# Side-chain changes in a nanobody against a Cyanophyceae DUF86 domain-containing protein

Target, the DUF86 domain-containing protein: MPSRDWRLRLQDILESISEIEQRTKAMTFEEFAKNQTNIKAVLYDFIIIGEATRNVPKEIQSRYPLIPWRLMAGMRNVATHEYFQVNLSRAC

Starting binder, a 121-residue nanobody (VHH): QWQLVESGGGLVQAGGSLRLSCTASGFAVSEYIIAWYRQTAGNEREWVAFITSSGELKYAKSVKGRFTISRDNAKNTVYLQMNSLKPEDTAVYYCATSELRLFPFRLTFYWGQGTPVTVSS

Predicted complex (target, then binder):
Amino acid sequence: MPSRDWRLRLQDILESISEIEQRTKAMTFEEFAKNQTNIKAVLYDFIIIGEATRNVPKEIQSRYPLIPWRLMAGMRNVATHEYFQVNLSRAC
Amino acid sequence: QWQLVESGGGLVQAGGSLRLSCTASGFAVSEYIIAWYRQTAGNEREWVAFITSSGELKYAKSVKGRFTISRDNAKNTVYLQMNSLKPEDTAVYYCATSELRLFPFRLTFYWGQGTPVTVSS
Repeated sequence: MPSRDWRLRLQDILESISEIEQRTKAMTFEEFAKNQTNIKAVLYDFIIIGEATRNVPKEIQSRYPLIPWRLMAGMRNVATHEYFQVNLSRAC
Repeated sequence: QWQLVESGGGLVQAGGSLRLSCTASGFAVSEYIIAWYRQTAGNEREWVAFITSSGELKYAKSVKGRFTISRDNAKNTVYLQMNSLKPEDTAVYYCATSELRLFPFRLTFYWGQGTPVTVSS
């Protein structure tokens, strides 16, 4: 496979992270938590990040050890299985 | 605030040994991945070894069997023991970690200032 395919997937992950950062950057956690549209958008972005993470081969993941691959996959599980919203207070 | 400080670099003869230290402040080294990178002139930084929060160790093929990474939680320090050094190991060595914050959501990479290692033949 051309190495450019996995680079594009990594770029997609980084763009998704940036979009979530922009949504959360200008408000307090309490302001964020009161708006269901913001919560749903961030949970959808976590699902996208998790799916993109699974499409990055383990060989490539090992070349970027500072990317928190397991945490990003775990956020999809939290969003999917235990809560309709992510418990953001634990990360702070 | 999170900081990483490397030390222990210097000039050494080929076949010799050095031990690099990476001391962290603002976070516990036991809770995050710590990776050693190196950079030669005109090249990108390359990963050489890392230790995960669970204690799993990984090494690049070019250093496996010669370099050993270890962690001292009481001193909040990660070490890179470099044995059987070669001129090709000449580089600036950096330790690094990352933090994923969930609110505001942000992935941040933290690097030390670097410690130069020169291996003479």

The site combined a largely hydrophobic helical surface, including target I17, I20, F29, F32, F46 and M75, with a loop at target P65 to P68. The binder's CDR3 lay across the helices, while framework and CDR residues gathered around target P65 and L66. Numbering is sequential along each chain and follows no antibody scheme.

Nothing here was measured; all structures and outcomes are predictions. Each mutant was made from the current lead, the best design at that point, and compared with it.

## T97->S and S98->K

The prediction for T97->S with S98->K was that binding went down. Binder S98 had hydrogen-bonded to the backbone of target L66. Lysine still touched L66 but lost that bond, and binder A96 and W111 lost their contacts with L66 as A35 gained one. Position 97 only grazed the target either way, so the long lysine was the likelier cause. The starting design remained the current lead.

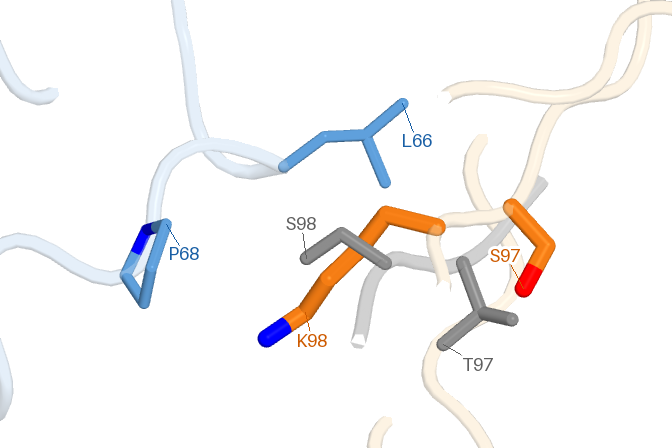
S98->K and T97->S beside target L66 and P68, with old side chains gray, new ones orange and target residues blue. Each close-up shows one of several predicted models, with close polar atoms joined by dashes; a bond that most other predictions lack is treated as absent in the text.

## F105->G and L107->V

For the binder carrying F105->G and L107->V, predicted association was strongly disfavored relative to the current lead. Binder F105 had rested against target I17, I20, F46 and I49, and L107 against target I17 and P68. The mutant could not be placed reliably, plausibly because so much hydrophobic surface was removed at once.

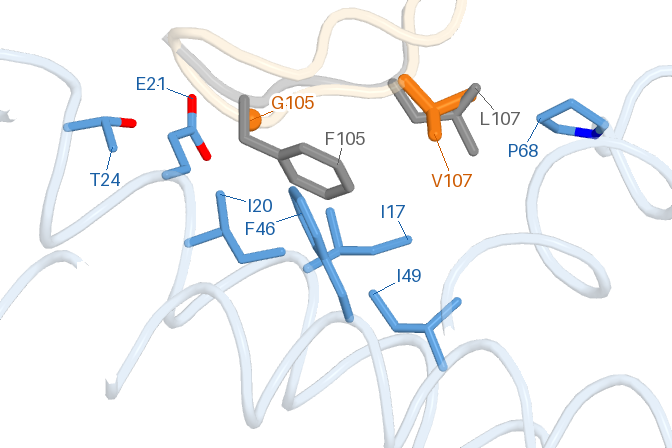
F105->G and L107->V with target I17, I20, F46, I49 and P68.

## I33->L and F103->Y

I33->L with F103->Y strengthened predicted binding. Binder L33 touched target P65 as isoleucine had. Y103 kept the ring contacts with target F29 and F32, reached target Y83, and added hydrogen bonds to the backbone of target T24 and M27. Tyrosine appeared to suit an aromatic patch edged by backbone polar groups, although neither change was tested alone. This mutant became the current lead.

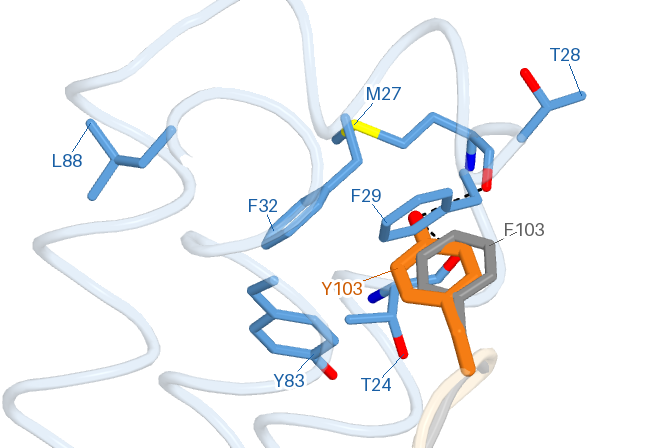
F103->Y among target T24, M27, F29, F32 and Y83.

## Y103->S and F109->Y

With Y103->S and F109->Y, computed affinity worsened sharply. Binder S103 only brushed target F29, giving up the tyrosine's packing and hydrogen bonds, and neighboring L102 lost its hold on target E82 and Y83. Binder Y109 still lay against target L66, which pointed to the missing ring at 103 as the main cost. Neither change was kept.

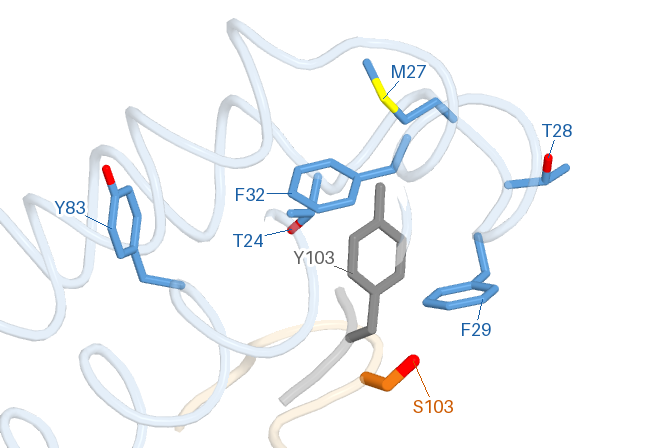
Y103->S with target T24, M27, F29, F32 and Y83.

## S98->R and F105->L

When S98->R and F105->L went into the binder, predicted affinity fell steeply. Binder R98 kept the bond to the target L66 backbone and reached target P68, while binder L33 left target P65. L105 retained target I17, I20 and F46 but lost M75 and the backbone hydrogen bond to T24. These modest shifts did not explain so large a drop, and the pair was discarded.

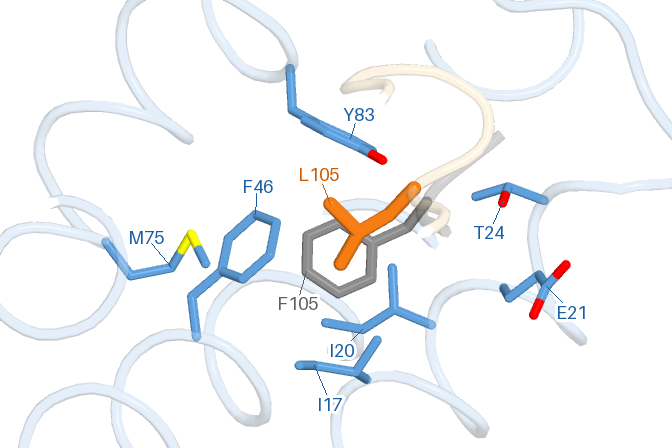
F105->L with target I17, I20, T24, F46 and M75.

## F50->Y and F105->Y

F50->Y with F105->Y rendered the binder less potent in predicted binding. Both rings kept their partners, and the only loss was between binder L102 and target E82. A hydroxyl at 105 may have been costly to bury among target I17, I20 and F46, but the contacts did not settle this. The current lead stood.

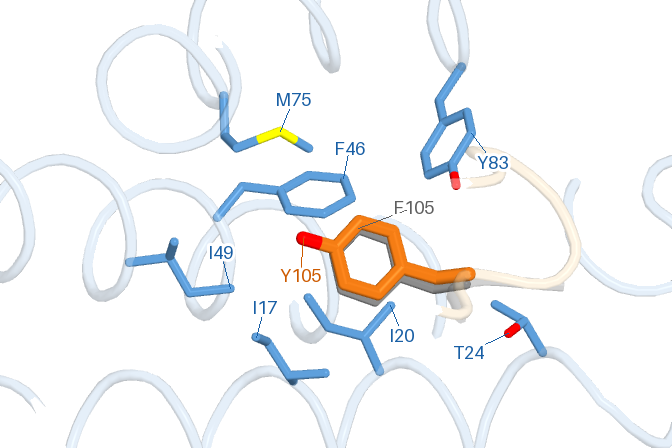
F105->Y with target I17, I20, F46 and M75.

## Y103->W and F105->E

The call for Y103->W with F105->E was that predicted binding went far down. No dependable bound structure emerged. Glutamate would have brought a charge to the nonpolar patch at target I17, I20, F46 and M75, and tryptophan would have replaced the hydrogen-bonding tyrosine with a larger ring. Either could have been responsible.

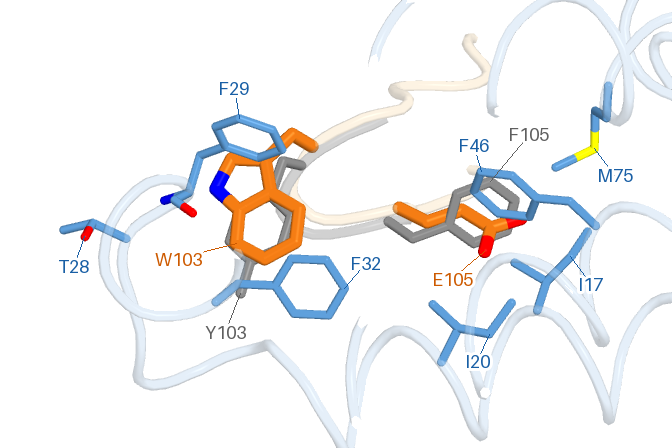
Y103->W and F105->E with target I17, I20, F29, F32 and F46.

## Y103->F and F105->M

For the binder carrying Y103->F and F105->M, modelled association was about on par with the current lead. Binder F103 lost the tyrosine's hydrogen bonds. M105 lost the backbone bond to target T24 but covered the same hydrophobic residues as before, and binder F109 gained target I67. Position 105 therefore seemed not to need an aromatic ring. The current lead was retained.

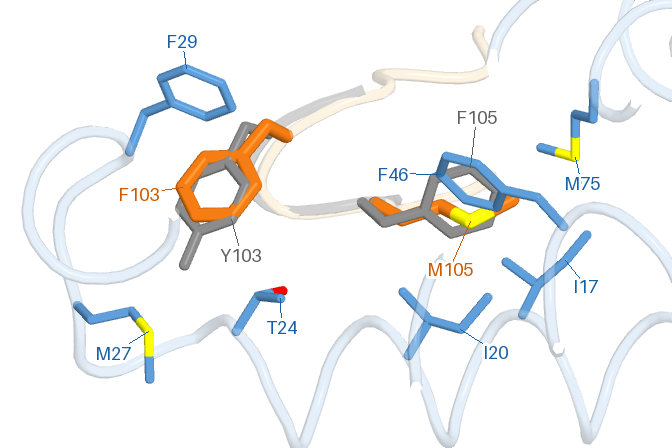
Y103->F and F105->M with target I20, T24, M27, F29 and F46.

## P104->S and F105->W

P104->S with F105->W greatly weakened predicted binding. Binder P104 had sat against target T24 and K25, and the mutant had no trustworthy placement to compare. Losing proline may have loosened CDR3, or tryptophan may have been too large for the space by target I20 and F46.

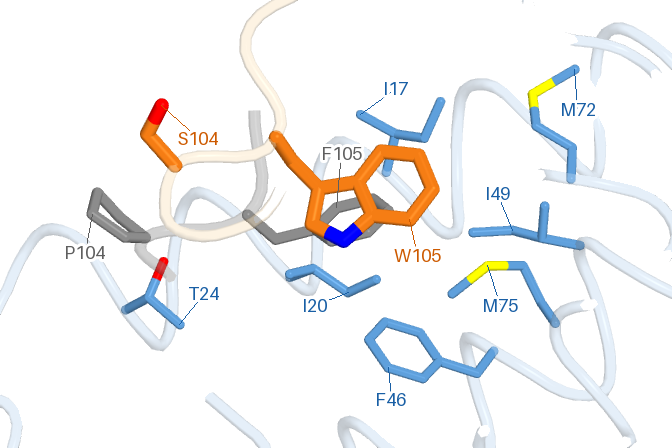
F105->W and P104->S with target I17, I20, T24, F46 and M75.

## F50->Q and F105->L

With F50->Q and F105->L, computed affinity improved. Binder L105 covered target I17, I20, F46 and M75, and F109 gained target I67. Elsewhere contact thinned: binder Q50 only skimmed target P65, and binder L33, W47 and S98 lost packing against target P65, R63 and L66, respectively.

The contacts did not readily explain the gain. Leucine was evidently acceptable at 105, however, which cast suspicion on S98->R in the earlier pairing. Both changes entered the current lead.

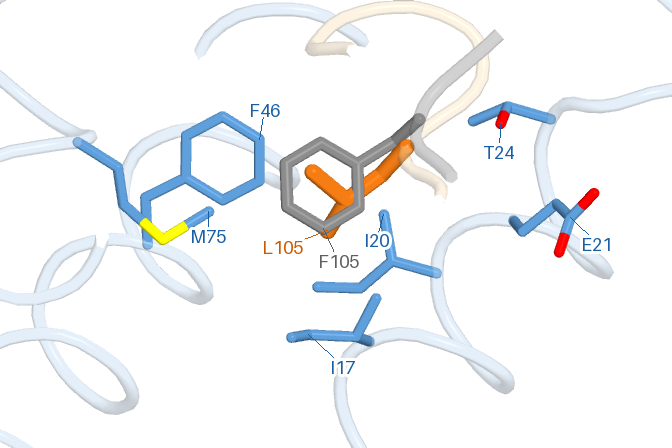
F105->L among target I17, I20, F46 and M75.

## L102->M and L105->P

When L102->M and L105->P went into the binder, predicted affinity rose. Binder M102 kept target V78, A79 and the backbone hydrogen bond to Y83, and added target M75 and E82. P105 touched only target I20 and F46, while binder L100 gained target M75 and P104 gained target K25. The longer methionine may have fitted the helix better, and consecutive prolines may have stiffened CDR3. The pair was carried forward.

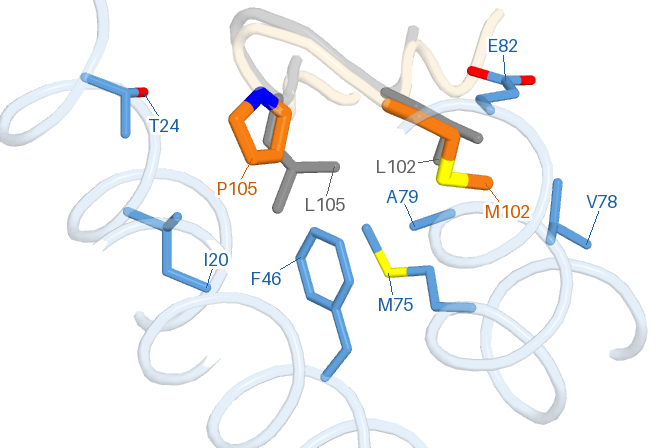
L102->M and L105->P with target I20, F46, M75, V78 and E82.

## L100->Q and Y103->I

L100->Q with Y103->I rendered the binder far less potent in predicted binding, and left its position on the target uncertain. Binder L100 had covered target P68, L71, M72 and M75, a surface probably ill suited to a polar amide. Isoleucine at 103 offered neither a ring nor a hydroxyl. Both changes were dropped.

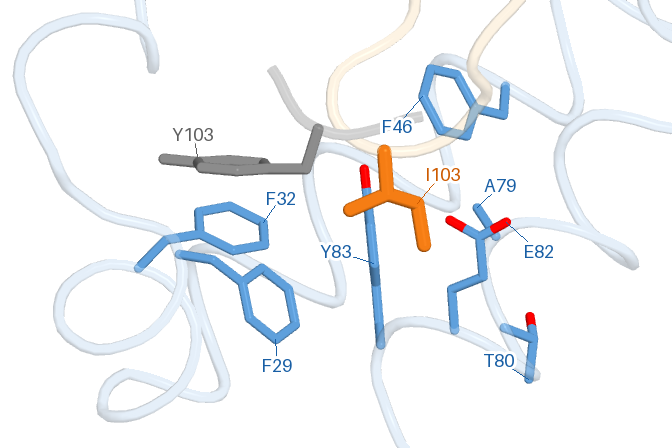
Y103->I laid onto the earlier design's pose, with target F29, F32, F46 and Y83.

## T97->L and M102->Y

The prediction for T97->L with M102->Y was that binding went down. Binder Y102 kept most of the methionine's contacts but lost target E82, and L100 lost target P68. Position 97 still hardly met the target. A rigid ring may have followed the helix less well, though an effect of L97 on the binder's own fold could not be excluded.

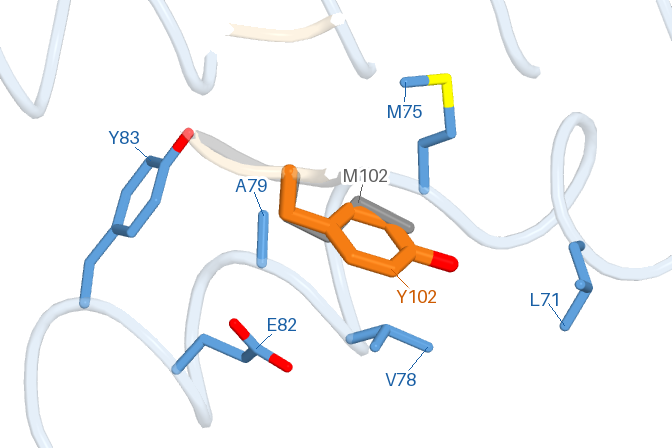
M102->Y with target M75, V78, A79, E82 and Y83.

## Q50->W and F109->V

For the binder carrying Q50->W and F109->V, modelled association was heavily disfavored relative to the current lead. Binder W50 added a hydrogen bond to the target S62 backbone. V109, however, scarcely reached target L66, where phenylalanine had covered both L66 and I67. Binder L100 also lost target M72 and M75, and M102 lost target A79. The lost packing apparently outweighed the new bond.

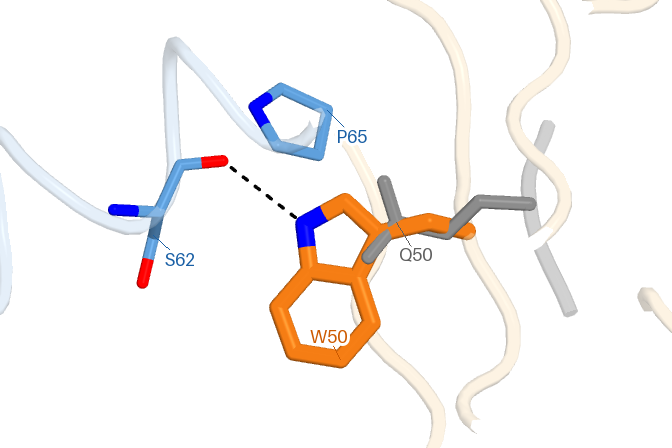
Q50->W beside target S62 and P65.

## M102->Y and Y103->L

M102->Y with Y103->L greatly weakened predicted binding. Binder L103 kept only target F32 and made no hydrogen bonds. Y102 traded target A79, E82 and Y83 for F46 and a bond to the L71 backbone. Since M102->Y had cost less alongside T97->L, losing Y103 probably accounted for the deeper fall.

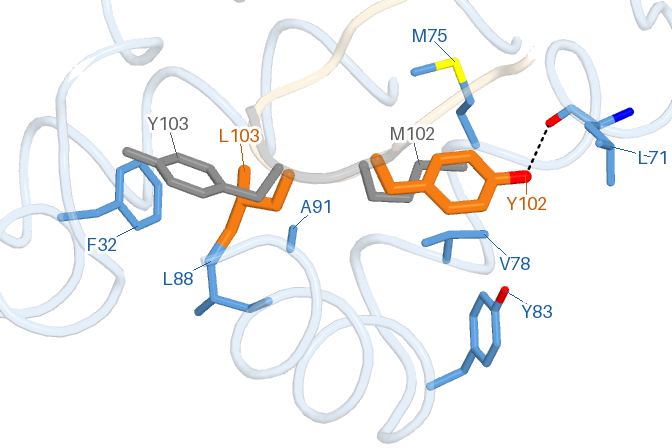
M102->Y and Y103->L with target F32, L71, M75, V78 and Y83.

## A96->V and F109->L

With A96->V and F109->L, computed affinity worsened severely, and no reliable complex was obtained. Both original binder residues had touched target L66, with F109 also reaching target I67. Valine may have crowded that loop, while leucine may have covered it less fully than the ring.

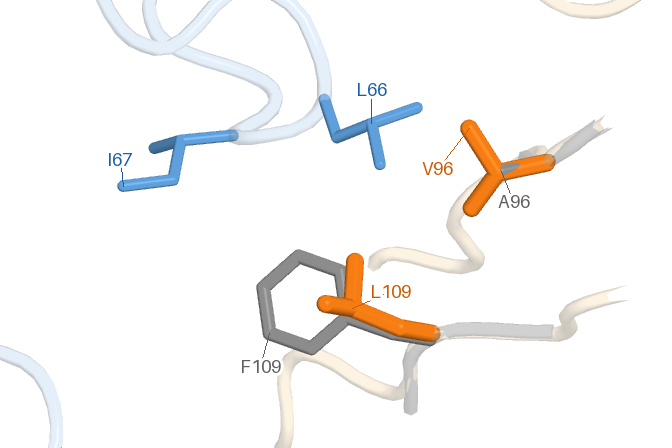
F109->L and A96->V laid onto the earlier design's pose, with target L66 and I67.

## Y103->F and P105->F

When Y103->F and P105->F restored the starting residues at these positions, predicted affinity fell steeply. Binder F105 regained target I17, M75 and the backbone bond to T24. Meanwhile F103 lost the tyrosine's hydrogen bonds, L100 lost target M72 and M75, and F109 lost target I67. Richer contact at one position thus did not make a better design overall.

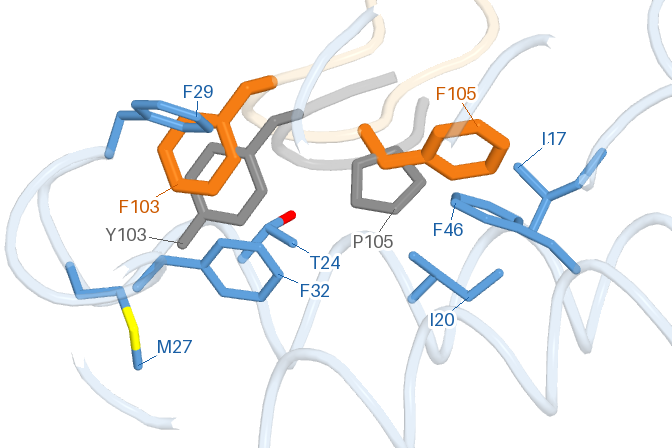
Y103->F and P105->F with target I17, I20, T24, M27 and F46.

## P104->Q and R106->Y

P104->Q with R106->Y rendered the binder much less potent in predicted binding, with no dependable bound structure. Binder P104 had rested against target E21 and K25, and R106 had formed a salt bridge with target E21. Uncharged tyrosine could not replace that bridge, and glutamine may have made CDR3 more flexible. Either could have caused the fall, and neither was kept.

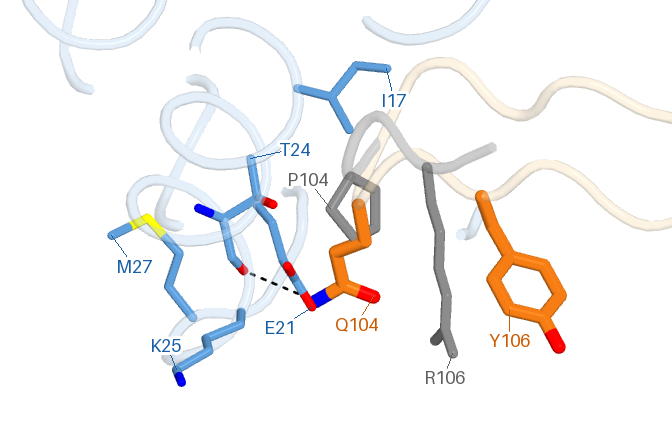
P104->Q and R106->Y with target E21, T24 and K25.

## A96->I and P105->V

The call for A96->I with P105->V was that predicted binding went sharply down. Binder V105 touched target I20 and F46 as proline had. I96 stayed on target L66 and binder A35 joined it, but W111 lost target L66 and F109 lost target I67. Bulk at 96 may have displaced its neighbors, though losing proline's rigidity could also have mattered. The current lead stood.

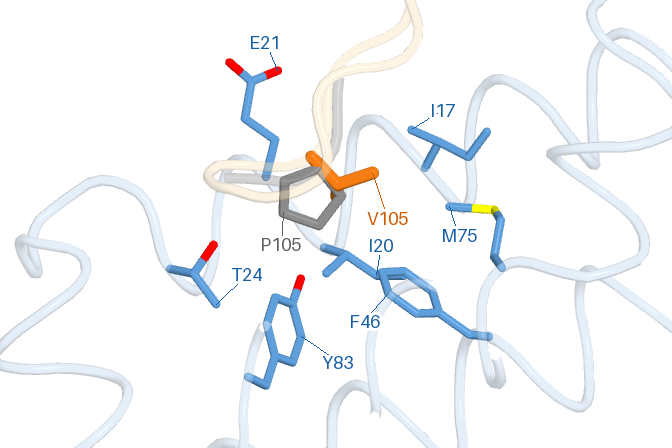
P105->V with target I17, I20, F46 and M75.

## I33->L, F50->Q, L102->M, F103->Y and F105->P together

The best design overall was the mutant that introduced L102->M and L105->P, carrying I33->L, F103->Y and F50->Q from earlier leads. It was predicted to bind far better than the starting design, and its interface was modelled with confidence.

Final binder: QWQLVESGGGLVQAGGSLRLSCTASGFAVSEYLIAWYRQTAGNEREWVAQITSSGELKYAKSVKGRFTISRDNAKNTVYLQMNSLKPEDTAVYYCATSELRMYPPRLTFYWGQGTPVTVSS

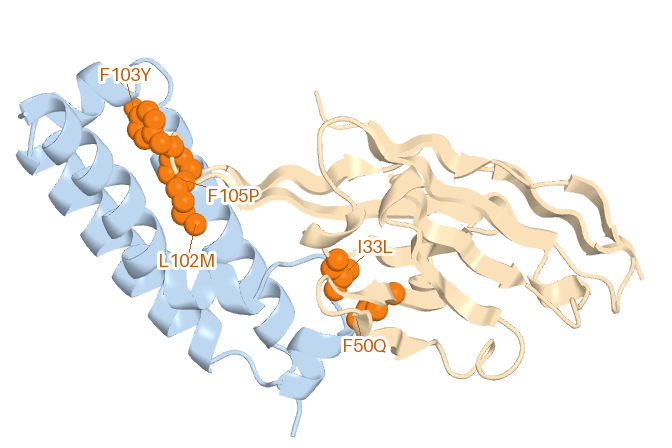
The whole final complex, with the target pale blue, the binder pale orange and the side chains that differ from the start as orange spheres.

## What the predictions favored

CDR3 carried most of the interface. The predictions favored tyrosine at binder 103, with its ring against target F29, F32 and Y83 and its hydroxyl bonded to the target backbone. They favored leucine at 100 and methionine at 102 along the target helix around M75. At 105 they favored a nonpolar residue facing target I20 and F46: proline featured in the best design, and leucine and methionine were tolerated in some pairings. Binder P104 and the R106 salt bridge to target E21 appeared worth keeping.

Around target L66, the favored binder residues were a small alanine at 96, a hydrogen-bonding serine at 98 and phenylalanine at 109, supported by framework Y37 and W111. Position 50 needed no ring.

Because changes came in pairs, individual blame remained an inference. With that caveat, the predictions argued against branched residues at 96, long positive ones at 98, a polar one at 100, tyrosine at 102, loss of the ring at 103 or 109, and glycine, glutamate, tyrosine or tryptophan at 105.